Q: What chemical problem does this site pose?

A: It mixes nonpolar side chains on helices with charged groups and a proline-containing loop. A binder must cover the greasy parts without stranding polar groups that give up their water. The target is Cx9C motif-containing protein 4, mitochondrial, from leotiomyceta, and the binder is a nanobody. All structures and binding changes here are computed, and none is confirmed by measurement.

Q: These are the sequences, each numbered sequentially rather than by an antibody scheme.

Target: MPTNSLHIDVEAKPPCHPRACAIQDCLARNNYSEAKCQDAVQALYQCCQAFYQRHGNEASSPSCPQPSMLRLKLKQQDEAR

Starting nanobody: DVQLVESGGGLVQPGGSLRLSCAASGRTFSTYTMGWFRQAPGKAREFVVAISTDGRTYDAVSLEGRFTISRDNAKNTVYLQINSLRPEDTAVYYCASLPPAYDGFGYLEAFYTYWGQGTLVTVSS

A model of the two together, with the target as the first chain:
Amino acid sequence: MPTNSLHIDVEAKPPCHPRACAIQDCLARNNYSEAKCQDAVQALYQCCQAFYQRHGNEASSPSCPQPSMLRLKLKQQDEAR
Amino acid sequence: DVQLVESGGGLVQPGGSLRLSCAASGRTFSTYTMGWFRQAPGKAREFVVAISTDGRTYDAVSLEGRFTISRDNAKNTVYLQINSLRPEDTAVYYCASLPPAYDGFGYLEAFYTYWGQGTLVTVSS
Repeated sequence: MPTNSLHIDVEAKPPCHPRACAIQDCLARNNYSEAKCQDAVQALYQCCQAFYQRHGNEASSPSCPQPSMLRLKLKQQDEAR
Repeated sequence: DVQLVESGGGLVQPGGSLRLSCAASGRTFSTYTMGWFRQAPGKAREFVVAISTDGRTYDAVSLEGRFTISRDNAKNTVYLQINSLRPEDTAVYYCASLPPAYDGFGYLEAFYTYWGQGTLVTVSS
């Protein structure tokens, strides 16, 4: 479960890093099955969305995909709801 | 522009084997992790295997080791050997490249930046 608020994780060093760590922990526990870790992956993408909204699409973090792919993944996430 | 072109797909019998190739253009190949993904009809695209720049490989555990990746940096080519093919392996297989800035995210398709057009593998009796 995510334990940090979004604004804390956006300001982490590097930005959103705690949510990237949560994905790696989940993958290790689940034999590297991305399907079992979708909640953690979605939480990272939400953090990366907030990061780009705050700092602009020219900013970068090694924990965040490029803005165009992030937008696609967030759209897919919304359509699955 | 970086281009990835998959080849080697086709119709195979269950239990058969197939070798796919992915030819890369440009200088991104030798510094990038390369991965294979697949998309079965009506399903989301899923991770298959990847190979890092130093030759380490990692794969989806559910595929039971039937998929082996290799790379030839001199030819800018990555290969996927598929053994013991099953009907559920029917899919379009995509090659993709992961920039070094995203090291550690090779299991997640969102971090791959360049993609091929795909090659179809059909497994049926």

How do they meet?

A: Mostly through the binder's CDR3 loop, where all the substitutions lie. Each candidate is compared with the parent, the best design so far.

Q: Is predicted binding enhanced by E109->Q?

A: No, greatly diminished. The binder's E109 forms a salt bridge with target K73, and with neutral glutamine no reliable pose emerges. In this version of the loop, the charge may help hold the binder in place.

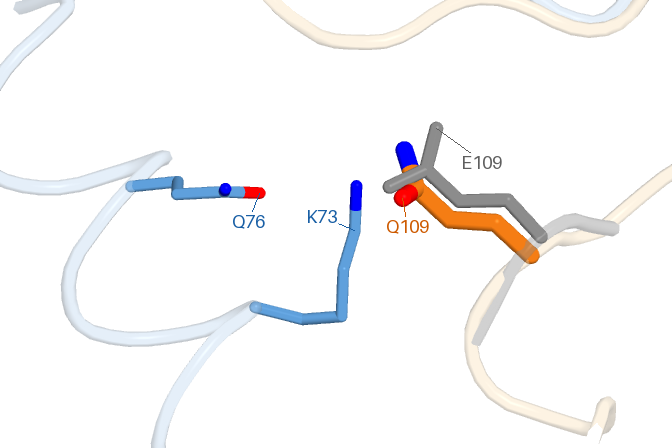
E109->Q near target K73 and Q76, with the old side chain gray, the new one orange and target residues blue. Here and below, any dashes link polar atoms that lie close in one sampled model; the text counts only contacts that most of the models share.

Q: Does Y102->M disrupt the modelled association?

A: Yes, severely. The binder's Y102 lies against target P62 and C64 and hydrogen-bonds to the C64 backbone. The methionine candidate finds no convincing placement, plausibly because it lacks both the flat ring and the hydroxyl.

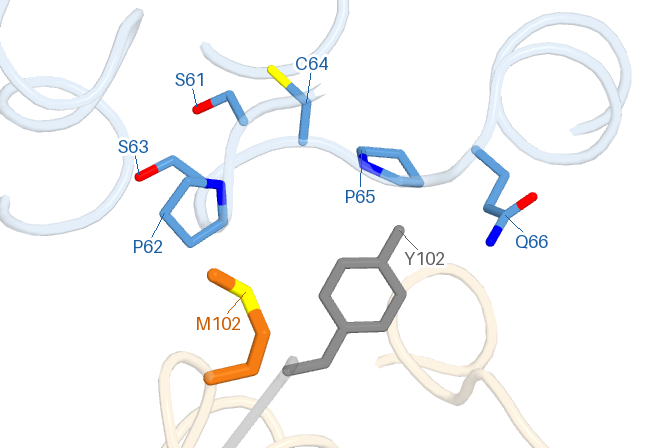
Y102->M beside the target loop from S61 to Q66.

Q: Are G104->R, E109->Q and A110->G together expected to raise or reduce affinity?

A: They are expected to reduce it sharply. In the parent, G104's backbone bonds to target Q24, and A110 rests on target Y45, P65 and K73. The candidate's pose is uncertain. E109->Q already has this effect alone, so little can be inferred about the other two.

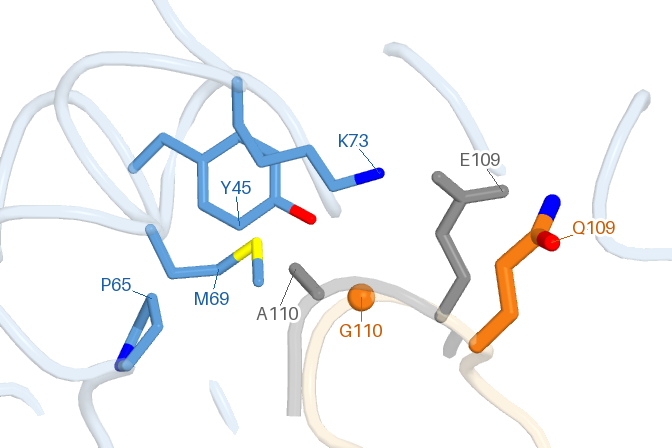
A110->G and E109->Q with target Y45, P65, M69 and K73.

Q: What happens to binding with A101->E, L108->I and A110->G?

A: It likely goes up, and this becomes the parent. Like leucine, I108 contacts target I23 and E34, but it also reaches L27 and V41, suggesting a better fit to this largely nonpolar patch. E101 only grazes target P62 and Q66, and G110 makes lighter contact than alanine. Binder Y102 gains target Q66, while E109 gains a backbone hydrogen bond to target E34, though their negative charges now lie close. No single substitution can take the credit.

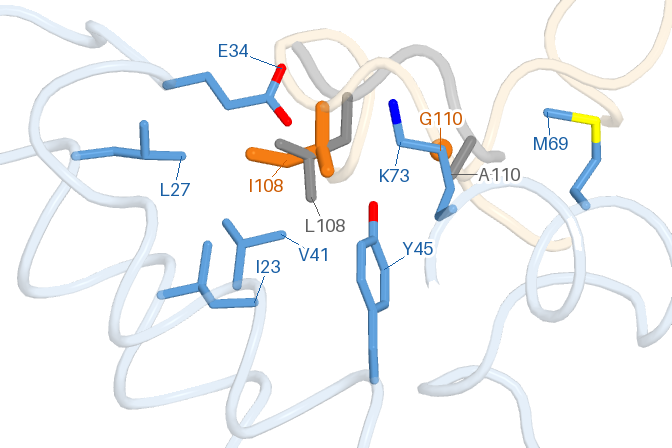
L108->I and A110->G with target I23, L27, E34, V41, Y45 and K73.

Q: Do I108->V and T113->I enhance predicted binding?

A: No, it falls steeply, and the binder docks differently. V108 keeps target I23 but trades L27, E34 and V41 for A20 and Q24. I113 loses threonine's contact with target Q66. Valine may be too short for the original patch, though either substitution could cause the shift.

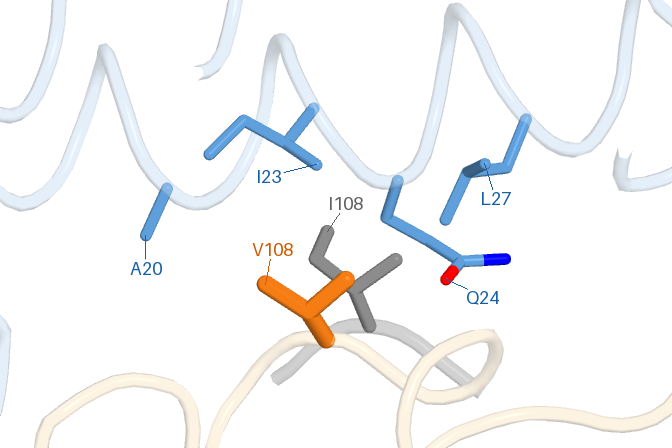
I108->V with target A20, I23, Q24 and L27, the parent overlaid on the candidate's pose.

Q: Do F105->I, F111->R and T113->S disrupt the computed association?

A: Yes, badly, leaving no dependable pose. In the parent, F105 covers target A20 and S63, F111 lies against L44 and S63 through P65, and T113 meets Q66. Losing both rings while bringing a charge to a largely nonpolar surface is probably costly, but the effects cannot be separated.

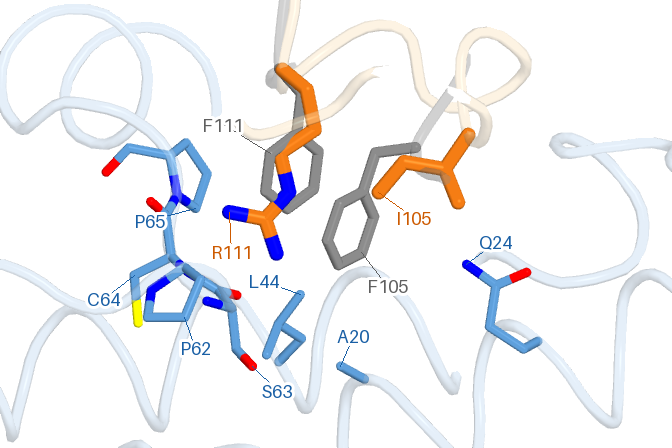
F111->R and F105->I overlaid on the parent's pose, with target A20, Q24, L44 and P62 through P65.

Q: Which way is affinity expected to move with Y102->L and F111->L?

A: Far downward. The binder settles elsewhere, with both leucines against target Q24 and L111 also on A20. Both positions leave the target's loop around C64 and P65. Nonpolar character alone seems insufficient, perhaps because flat rings fit against prolines better.

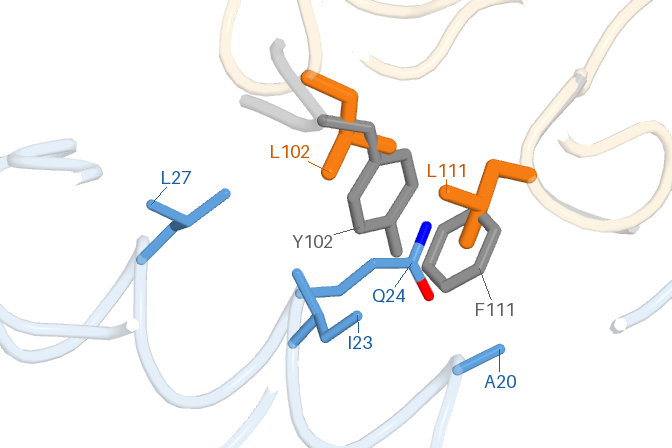
Y102->L and F111->L with target A20, I23, Q24 and L27, the parent overlaid on the candidate's pose.

Q: What happens to binding with G104->R alone?

A: It likely rises, and the arginine is carried forward. Binder position 104 makes the same backbone hydrogen bond to target Q24 before and after, so the contacts do not explain the gain.

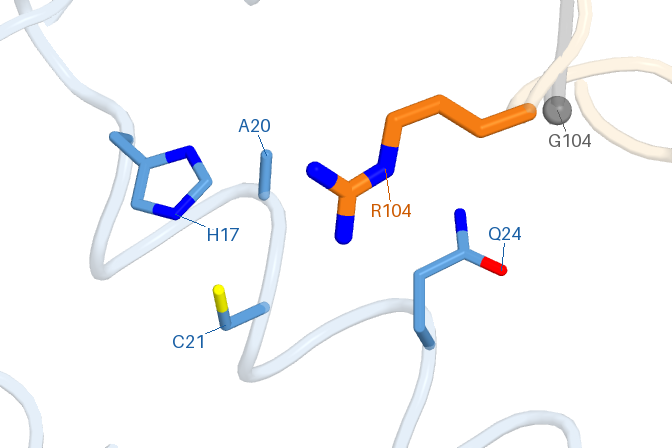
G104->R near target H17, A20, C21 and Q24.

Q: Is modelled binding enhanced by E101->A, R104->F and E109->P?

A: No, much diminished, with no clear docking. The parent's E101 only brushes target P62, R104 bonds to Q24, and E109 engages E34 and K73. Proline removes both a charge and a backbone NH, making it a plausible cause, although reversing E101 or replacing the arginine could also matter.

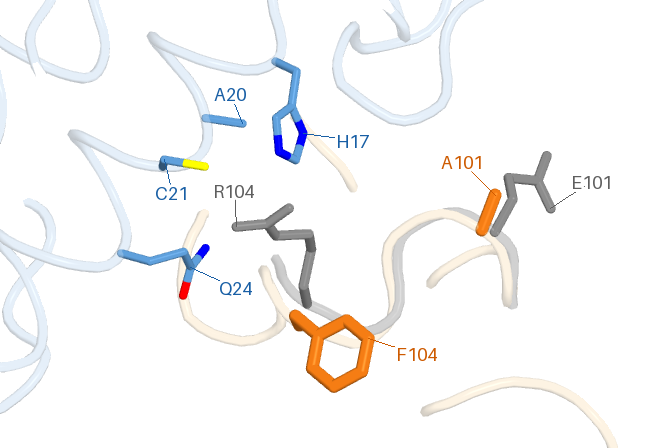
R104->F and E101->A overlaid on the parent's pose, with target H17, A20, C21 and Q24.

Q: Do F105->Y, I108->V and F111->N disrupt the predicted association?

A: Yes, heavily, and the placement becomes uncertain. The binder gains a hydroxyl where it met target A20 and S63, loses bulk against L27 and V41, and trades the ring beside L44 and P65 for a small amide. Poorer nonpolar packing is a reasonable inference, with the blame unassigned.

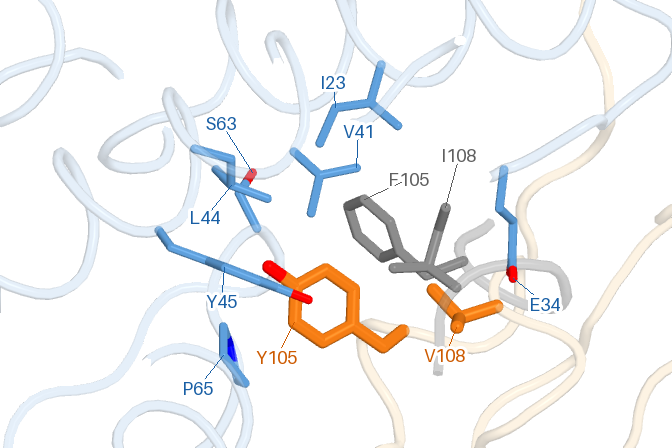
F105->Y and I108->V with target I23, E34, V41, L44, Y45, S63 and P65.

Q: Are Y102->Q and Y112->L expected to help or hurt affinity?

A: They are expected to hurt it greatly, and no trustworthy pose remains. The parent's Y102 lies along the target loop, bonding to the backbone of C64 and Q66, while Y112 merely skims M69. Glutamine can hydrogen-bond but probably cannot replace a ring's packing. Y112->L may contribute too.

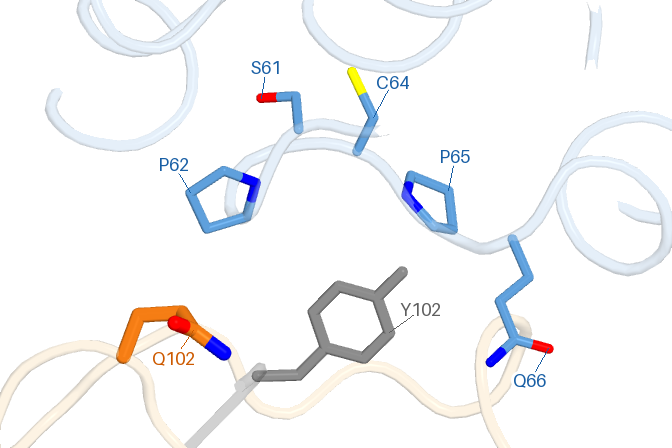
Y102->Q overlaid on the parent's pose, with target S61, P62, C64, P65 and Q66.

Q: What happens to binding with E109->Q on the current parent?

A: It likely drops a long way, again without a reliable pose. Removing the binder's charge should relieve repulsion from target E34, but it also forfeits the salt bridge to K73. In this setting, the loss appears to dominate.

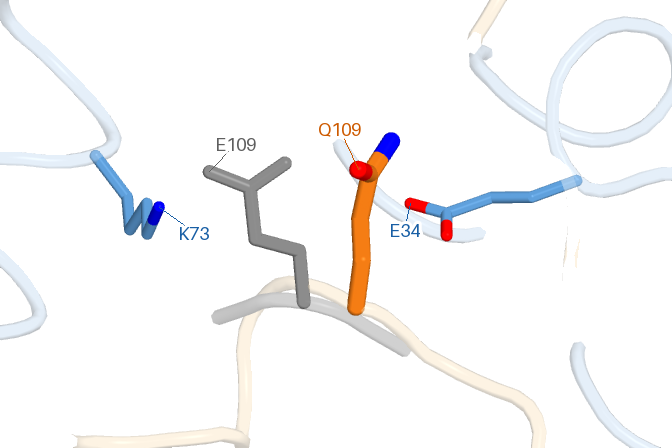
E109->Q with target E34 and K73.

Q: Does Y112->M enhance computed binding?

A: No, it is greatly weakened, and the docking is unresolved. The binder's Y112 has only a glancing contact with target M69, which does not explain so large a change. The ring might support CDR3's own shape.

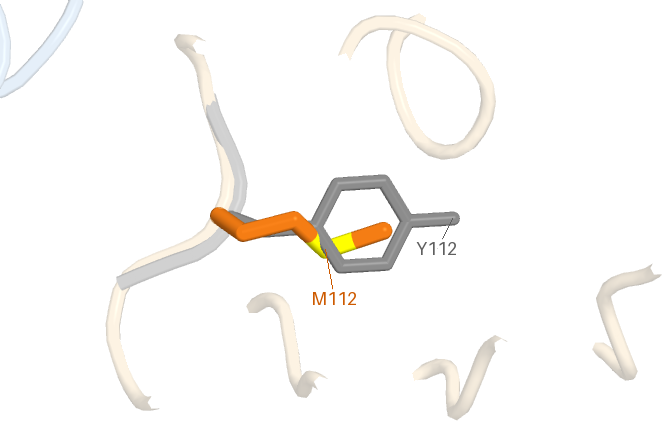
Y112->M overlaid on the parent's pose, with no target residue close enough to be drawn.

Q: Do E101->I, Y102->N and T113->I disrupt the modelled association?

A: Yes, strongly. I101 sits more firmly on target P62, and binder E109 no longer crowds the charge of target E34. However, N102 exchanges tyrosine's broad packing and its bonds to C64 and Q66 for a hydrogen bond to the P62 backbone, and I113 scarcely reaches Q66. The losses seem to outweigh the gains.

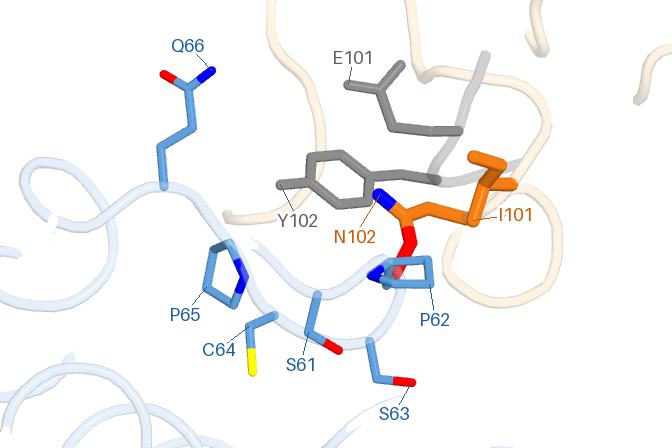
Y102->N and E101->I along target S61 through Q66.

Q: Are I108->N and T113->Y expected to be affinity-enhancing or affinity-reducing?

A: Strongly reducing, by prediction, with no credible pose. Asparagine puts a polar amide where the binder covered target I23, L27 and V41, and tyrosine adds bulk where threonine met Q66. Either could be responsible.

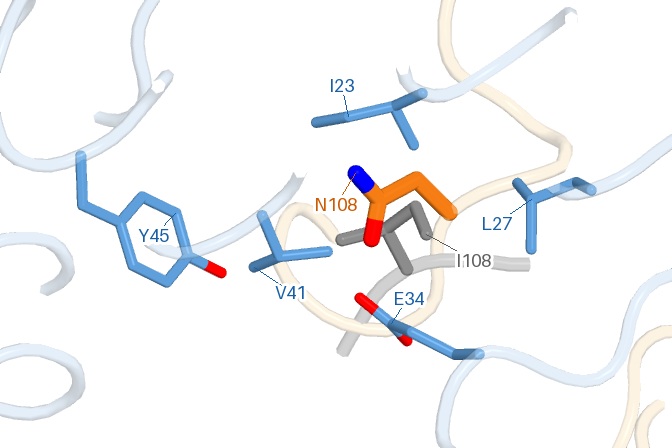
I108->N with target I23, L27, E34, V41 and Y45.

Q: What happens to binding with G106->V and E109->Q?

A: It likely goes up, and both are kept. Q109 retains the backbone bond to target E34 and now lies against and hydrogen-bonds with both E34 and K73, without charge repulsion. Binder Y107 gains contact with target L27. E109->Q alone is strongly unfavorable on this same parent, so G106->V makes the difference, although position 106 has no steady target contact before or after. Valine may stiffen the loop so that the amide is held in place, but it is not tried alone.

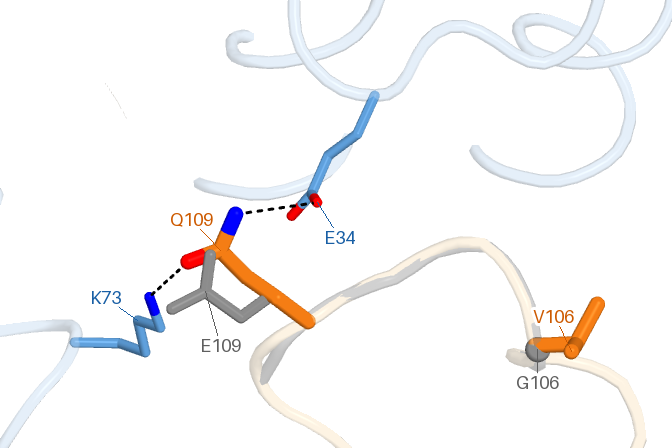
E109->Q and G106->V with target E34 and K73.

Q: Which design is best overall?

A: That last candidate, carrying A101->E, G104->R, G106->V, L108->I, E109->Q and A110->G. Its modelled interface is confident, and it is predicted to bind far better than the start.

Final nanobody: DVQLVESGGGLVQPGGSLRLSCAASGRTFSTYTMGWFRQAPGKAREFVVAISTDGRTYDAVSLEGRFTISRDNAKNTVYLQINSLRPEDTAVYYCASLPPEYDRFVYIQGFYTYWGQGTLVTVSS

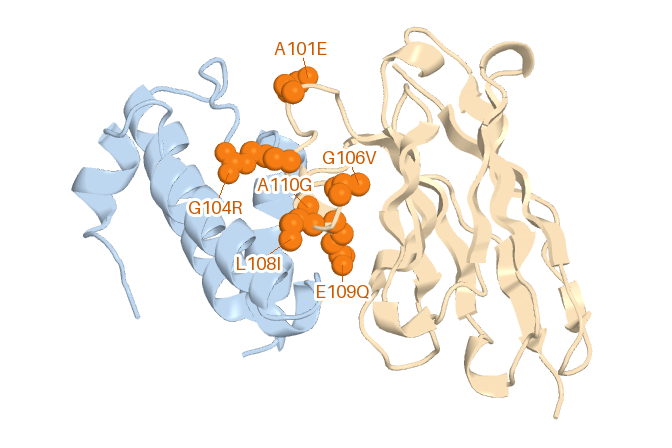
The final complex, with the target pale blue, the binder pale orange and side chains that differ from the start as orange spheres.

Q: What does this target want from a binder?

A: The predictions favor aromatic rings against its loop: binder Y102 to cover the prolines and bond to the backbone of C64 and Q66, and F111 against L44 and S63 through P65. They favor I108 on the target's I23, L27 and V41 patch, with F105 on A20 and S63, Y107 on L27 and Y32, and the small T113 at Q66. The evidence for binder positions 105, 108, 111 and 113 comes only from combined substitutions, and Y107 is never varied.

At binder position 104 they favor arginine, with its backbone bonded to target Q24. Position 109 needs a polar partner for target K73: glutamate when 106 is glycine, or glutamine, which also suits target E34, when 106 is valine.

They argue against replacing Y102 or Y112, trading away the phenylalanines, shortening I108 or making it polar, and neutralizing E109 on its own.